# Minibinder variants against archaeal prefoldin subunit alpha

Target, prefoldin subunit alpha from Archaea: MTEQNEQKAQEMYVELQLLTQHVKQLRQQQELLEQQIMEMAAATQSLDEFGKAGEGAEMFVPLSSGVFAKAKIIDTKNFLMNVGAGTCVVKDAASAKKLMEQQLEESRKLSEKMAMQVERFSRKAVQLQRQLQSLLPAE

Starting binder: MSEEEKFERRIEVGMQVKRLLREKGIKDPKVHSKVLLLFIQFQKDGGGKDSKAYKELLELIEKYGFPDLAEELRKAA

Here is the predicted structure of the unmutated complex.
């Protein structure tokens, strides 16, 4: 191995480590978004079930870890929704469901874009790994 | 298993399916998009065995050879 190849291999190794860490972080962010998407999907069905429960239905609501308070539902028609940027709005069930569907679709599209970036950078990492191996002696 | 535990398990199965697909080298965006869309519909249907998406998810999971995940999904649905 020439002196130039050894220095080039060390530079590629550093670049590969940085790229690999970036891919890992981006994949973690993408997986968190997909978990949130699946939770949002379940919430649309919950709105329908909540409306069927009727006013006066009793439930246990969480206060803290492992502690629940018994409550009565006083309104099954209006929902307070966090729509981002610290903003909450009141919506009826149909409007809340429509807004959730819109947010779900936007999040799905973002997840697809993130997945494409993860794959693009992963391919670059594989290419860099192969180039690095070609500069190093076989075992 | 409580309904809350089943809900969390369904989410975990969805995440694990996509991780195992990648580990097997199955990175086709069409396959991964289909898995996510099926889980979205499954959750919209209430996460139960009567969901058409549930049956498609089981078929997909078994097709790719993840019998432990298929069983976990059956328990969580």

All structures and binding changes here were computed by a prediction model, and none was measured in the lab.

## Helix 1 and the loops

Logged binder swaps K18H and G46N. Predicted affinity for the target: much worse. K18, on helix 1, had formed a salt bridge with target E34, while loop residue G46 only grazed target Q45. The variant could not be placed reliably. Histidine is shorter than lysine and mostly neutral, so a lost bridge was a plausible cause.

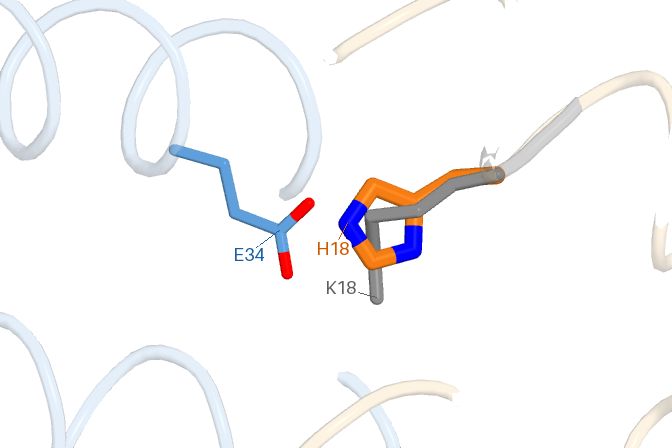
K18H overlaid on the earlier pose near E34, with the old side chain gray, the new one orange and target residues blue. The close-ups each come from a single predicted structure, whose polar contacts are dashed; the description keeps to bonds found in a majority of the models.

I11A with K27M — predicted call: far worse. I11, on helix 1, had nestled against target Q35, M38 and E39, and the binder's loop residue K27 lay against target E119. No dependable pose emerged. Alanine would fill little of isoleucine's space, though the two swaps could not be separated.

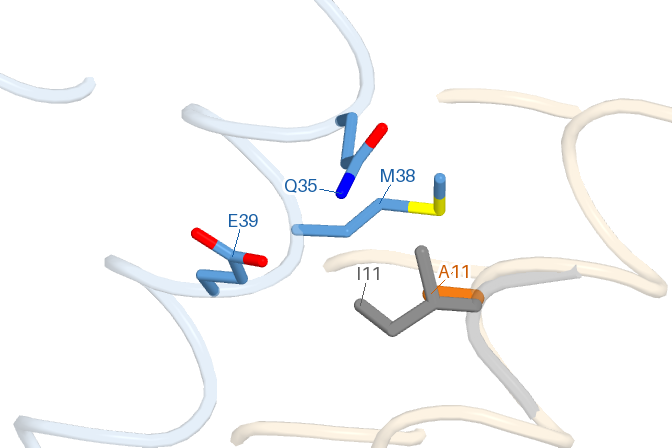
I11A overlaid on the earlier pose near target Q35, M38 and E39.

The model said I11T with R19K greatly weakened the interface, leaving the binder's position uncertain. Threonine kept isoleucine's branching but was smaller and polar. Lysine kept the charge of R19, also on helix 1, but may have lacked the reach for its salt bridge with target E31.

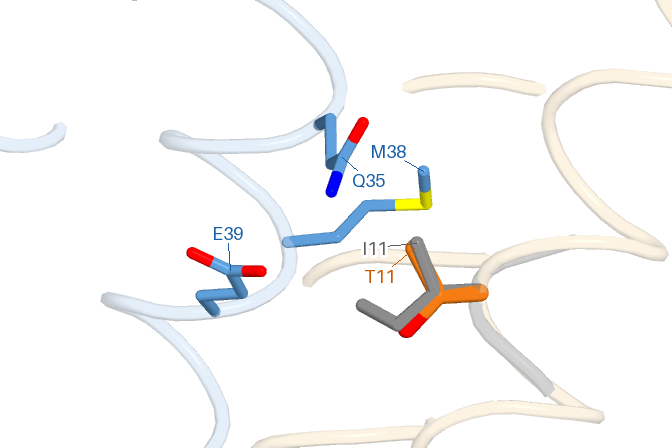
I11T overlaid on the earlier pose near target Q35, M38 and E39.

## Helix 2 and its neighbours

In our computational screen, K27N with F39L was predicted to leave binding about unchanged. The pose differed, however. Binder F39, on helix 2, had rested against target M38, whereas L39 only brushed target L18. N27 left target E119 for faint contact with Q29, L110 and M114. This said little about the original site, and the starting design remained the current lead.

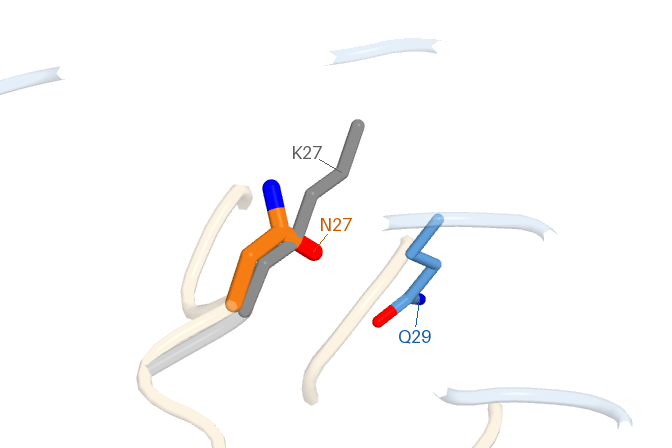
K27N near target Q29, with the old binder overlaid on the new pose.

In this model, M15F with I40V appeared to leave the binder far worse at binding, with no convincing pose. M15, on helix 1, had lain across target E31, Q35 and M38, and I40, on helix 2, against target I37 and R108. A rigid ring may have crowded the first site, or the shorter valine underfilled the second.

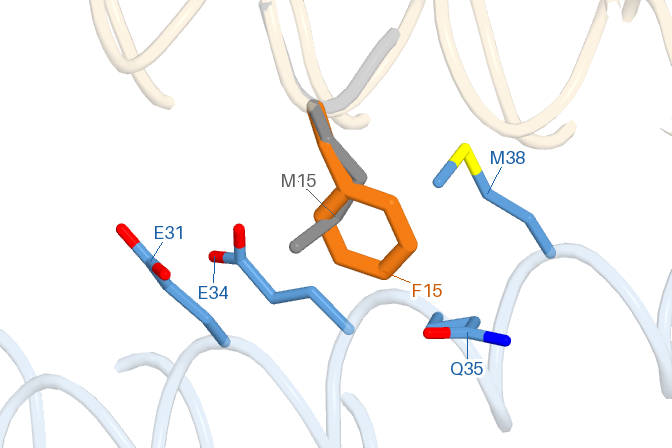
M15F overlaid on the earlier pose near target E31, E34, Q35 and M38.

Logged K27A and Q43K. Predicted affinity: sharply reduced, with the pose unresolved. Q43, on helix 2, had sat against target A41 and A42, whose methyl groups offer nothing to a lysine's charge. Alanine at 27 may also have fallen short of target E119.

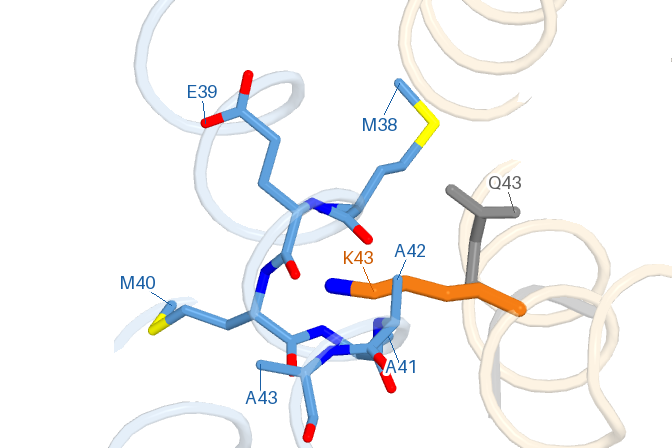
Q43K overlaid on the earlier pose near target M38 through A43.

K18R with I40S — predicted call: much worse. No reliable complex was found. Arginine could in principle still pair with target E34, but the small, polar serine was probably a poor substitute for isoleucine against target I37 and the stalk of R108.

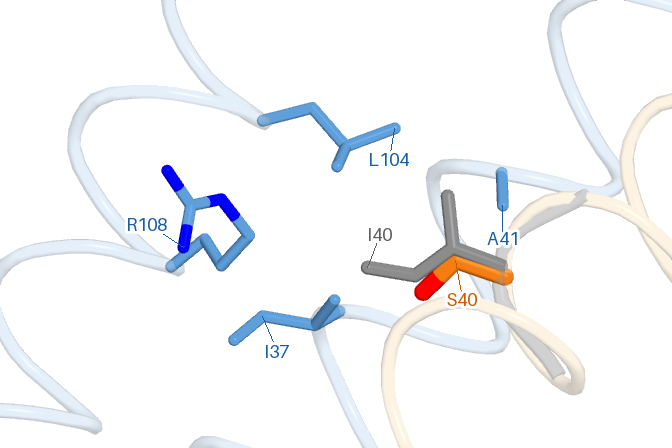
I40S overlaid on the earlier pose near target I37, A41, L104 and R108.

The model said I11M with R22K severely weakened the interface and gave no trustworthy pose. R22, on helix 1, had bridged to target E31 while near the like-charged target R27. Both swaps were conservative, so isoleucine's shape or arginine's broad charged tip may have mattered.

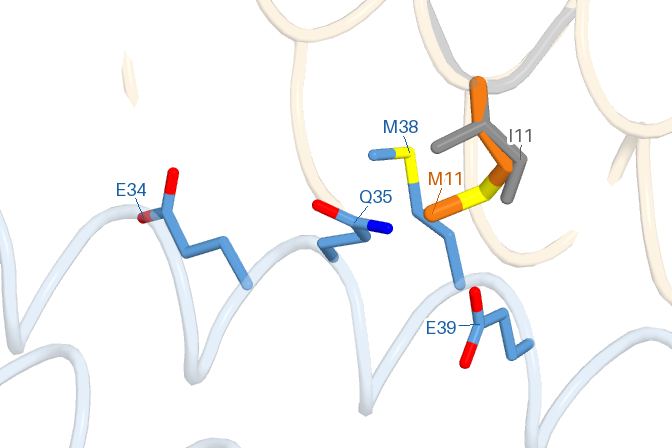
I11M overlaid on the earlier pose near target E34, Q35, M38 and E39.

In our computational screen, M15F with F39W was predicted to weaken binding greatly. Both original residues had touched target M38, and the bulkier pair found no settled pose. Crowding around that methionine was one possible explanation.

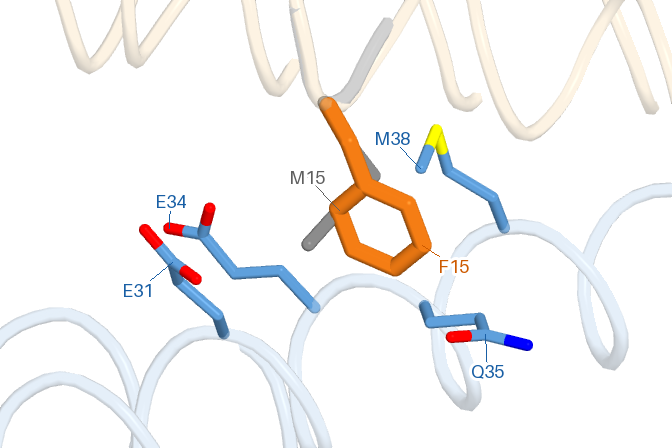
M15F overlaid on the earlier pose near target E31, E34, Q35 and M38.

In this model, K27L with Q43L appeared to leave the binder better at binding. L27 still lay against target E119, so that contact needed no positive charge. L43 kept target A41 and A42 and added M38, a nonpolar patch that plausibly suited leucine better than glutamine or lysine.

Elsewhere, binder R22 gained a salt bridge to target E34 and lost its charge conflict with R27, while binder M15 also reached E34. Binder F7 lost target E39, I11 lost Q35, and D28 came near the like-charged E119. Neither swap could take sole credit, and both went into the current lead.

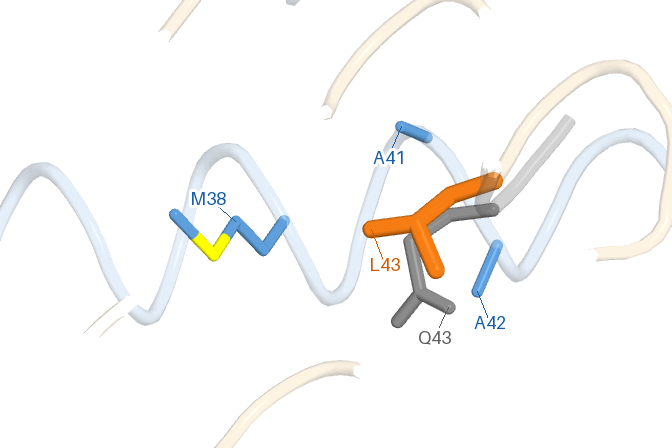
Q43L beside target M38, A41 and A42.

## The helix 1 face and the interface edges

Logged R22H and S33Y. Predicted affinity: far below the current lead, without a credible pose. Binder R22 had been touching target R27, hydrogen bonding to Q30 and bridging E31 and E34, a network histidine was unlikely to sustain. S33, on helix 2, had only skimmed target R108 and E112, where tyrosine may not have fitted.

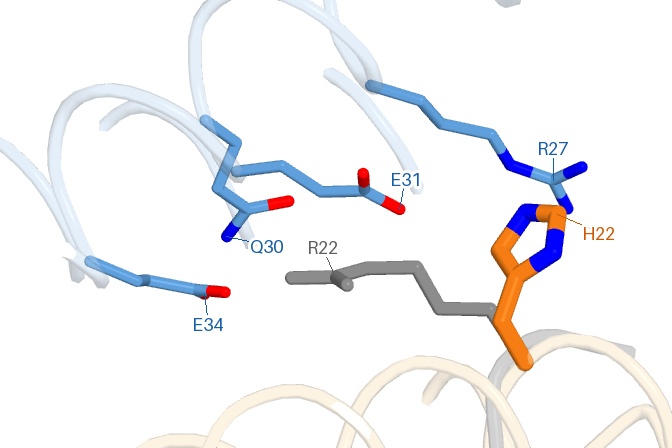
R22H overlaid on the earlier pose near target R27, Q30, E31 and E34.

M15W with F39M — predicted call: far worse. M15 had contacted target E31, E34, Q35 and M38, and F39 had helped cover M38. The variant's placement was uncertain. As with phenylalanine, a ring at 15 may have been too bulky, although losing the ring at 39 could also have contributed.

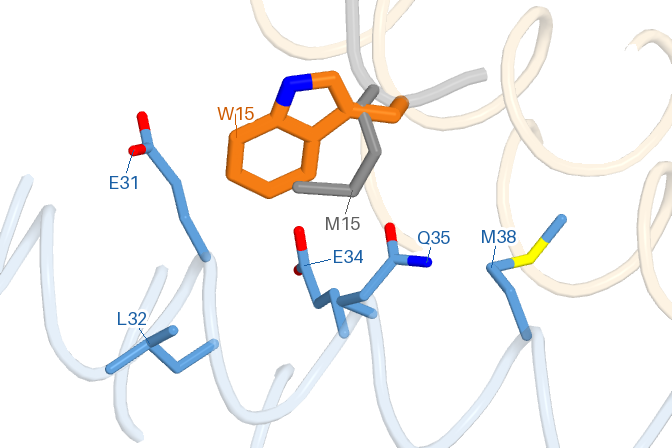
M15W beside target E31, L32, E34, Q35 and M38.

The model said F7M with M15V strengthened the interface. M7, on helix 1, kept phenylalanine's contact with target A42. V15 retained target E31 and Q35 but gave up E34 and M38. Binder R22 settled against target Q30 and lost its E31 bridge, and L43 lost A42. The contacts did not readily explain the gain, though a compact residue at 15 fitted the poor results with rings there. Both swaps joined the current lead.

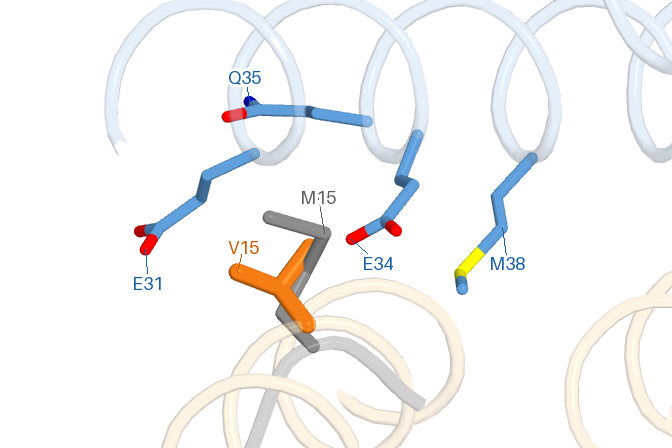
M15V beside target E31, E34, Q35 and M38.

In our computational screen, K18E with R22T was predicted to weaken binding drastically, and no clear pose remained. Both original residues had formed salt bridges with target E34. The swaps removed both positive charges and set a negative one opposite that glutamate, probably turning attraction into repulsion.

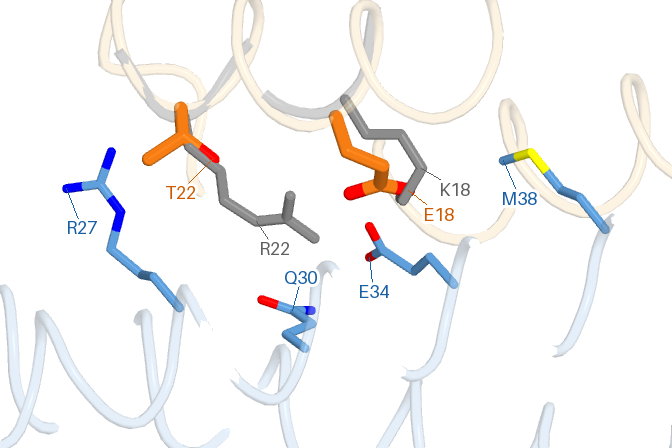
R22T and K18E overlaid on the earlier pose near target R27, Q30, E34 and M38.

In this model, R22K with L37F appeared to leave the binder much worse at binding. K22 kept the hydrogen bond to target Q30 but lost the E34 bridge and the packing against R27 and Q30. On helix 2, L37 had leaned on target R108, whereas F37 made no consistent contact. Binder L36 picked up target E34 and D28 escaped E119, evidently without compensating. Charge alone seemed insufficient at 22.

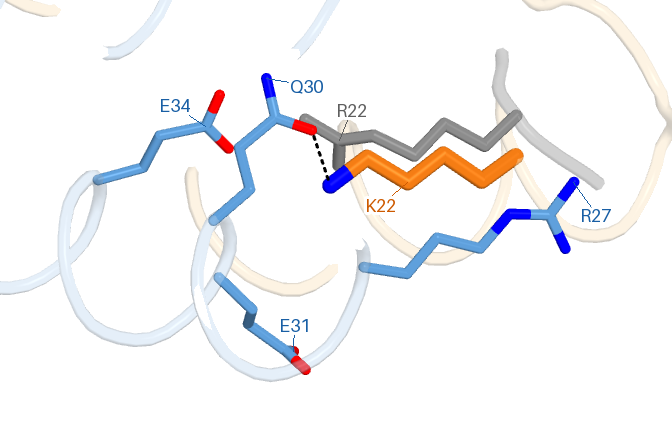
R22K beside target R27, Q30, E31 and E34.

Logged D28E and D45H. Predicted affinity: about maintained. Binder E28, in the loop, stayed near the like-charged target E119, and H45, on helix 2, only grazed target Q45, as aspartate had. Binder R22 lost its packing against target Q30. Neither swap added a useful contact, and neither was kept.

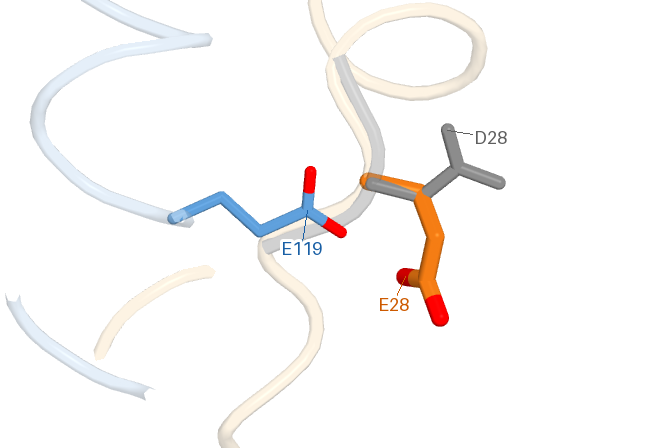
D28E beside target E119.

I11L with L27K — predicted call: far worse. I11 had fitted against target M38 and E39, and L27 against E119, but the variant had no reliable pose. Lysine at 27 had been tolerated in the starting design, which cast some suspicion on leucine's different branching at 11.

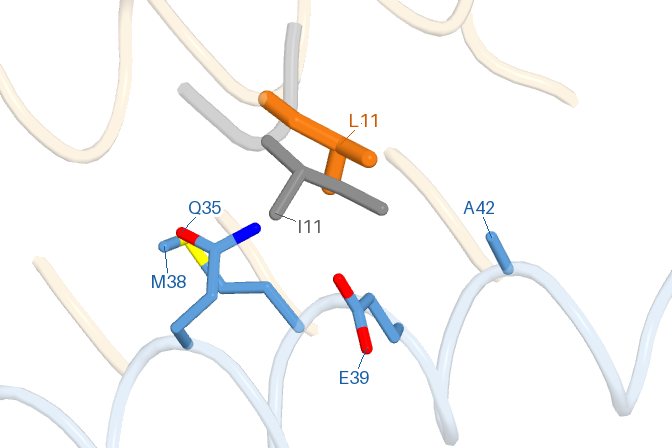
I11L beside target Q35, M38, E39 and A42.

## The resulting design

The best design carried F7M, M15V, K27L and Q43L. It was predicted to bind better than the start, with a confidently modelled interface.

Final binder: MSEEEKMERRIEVGVQVKRLLREKGILDPKVHSKVLLLFIQFLKDGGGKDSKAYKELLELIEKYGFPDLAEELRKAA

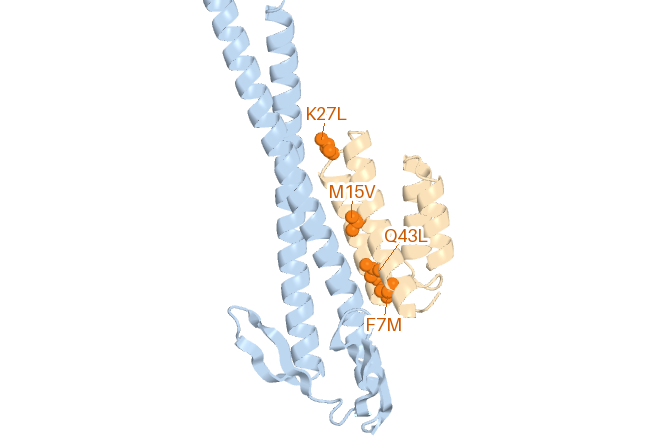
The final complex, target pale blue and binder pale orange, with changed side chains as orange spheres.

## What the predictions favor

Because every variant paired two swaps, preferences at single positions remained inferences. The predictions favored nonpolar cover for target I37, M38, A41 and A42, supplied by binder M7, I11, F39, I40 and L43. Isoleucine looked best at 11 and 40, where every replacement came with a large predicted loss. Compact valine suited 15, and leucine suited 27, against target E119, and 37, against target R108.

They also favored positive side chains facing the target's glutamates: binder K18 and R22 at E34, R19 at E31, and K44, which was never varied, at E101. Arginine at 22 also hydrogen bonded to target Q30, and even variants that kept the charge at 18, 19 or 22 fared poorly.

The changes to avoid, on these predictions, were aromatic rings at binder position 15, smaller residues at 11 or 40, a charge at 43, and neutral or acidic residues opposite target E34.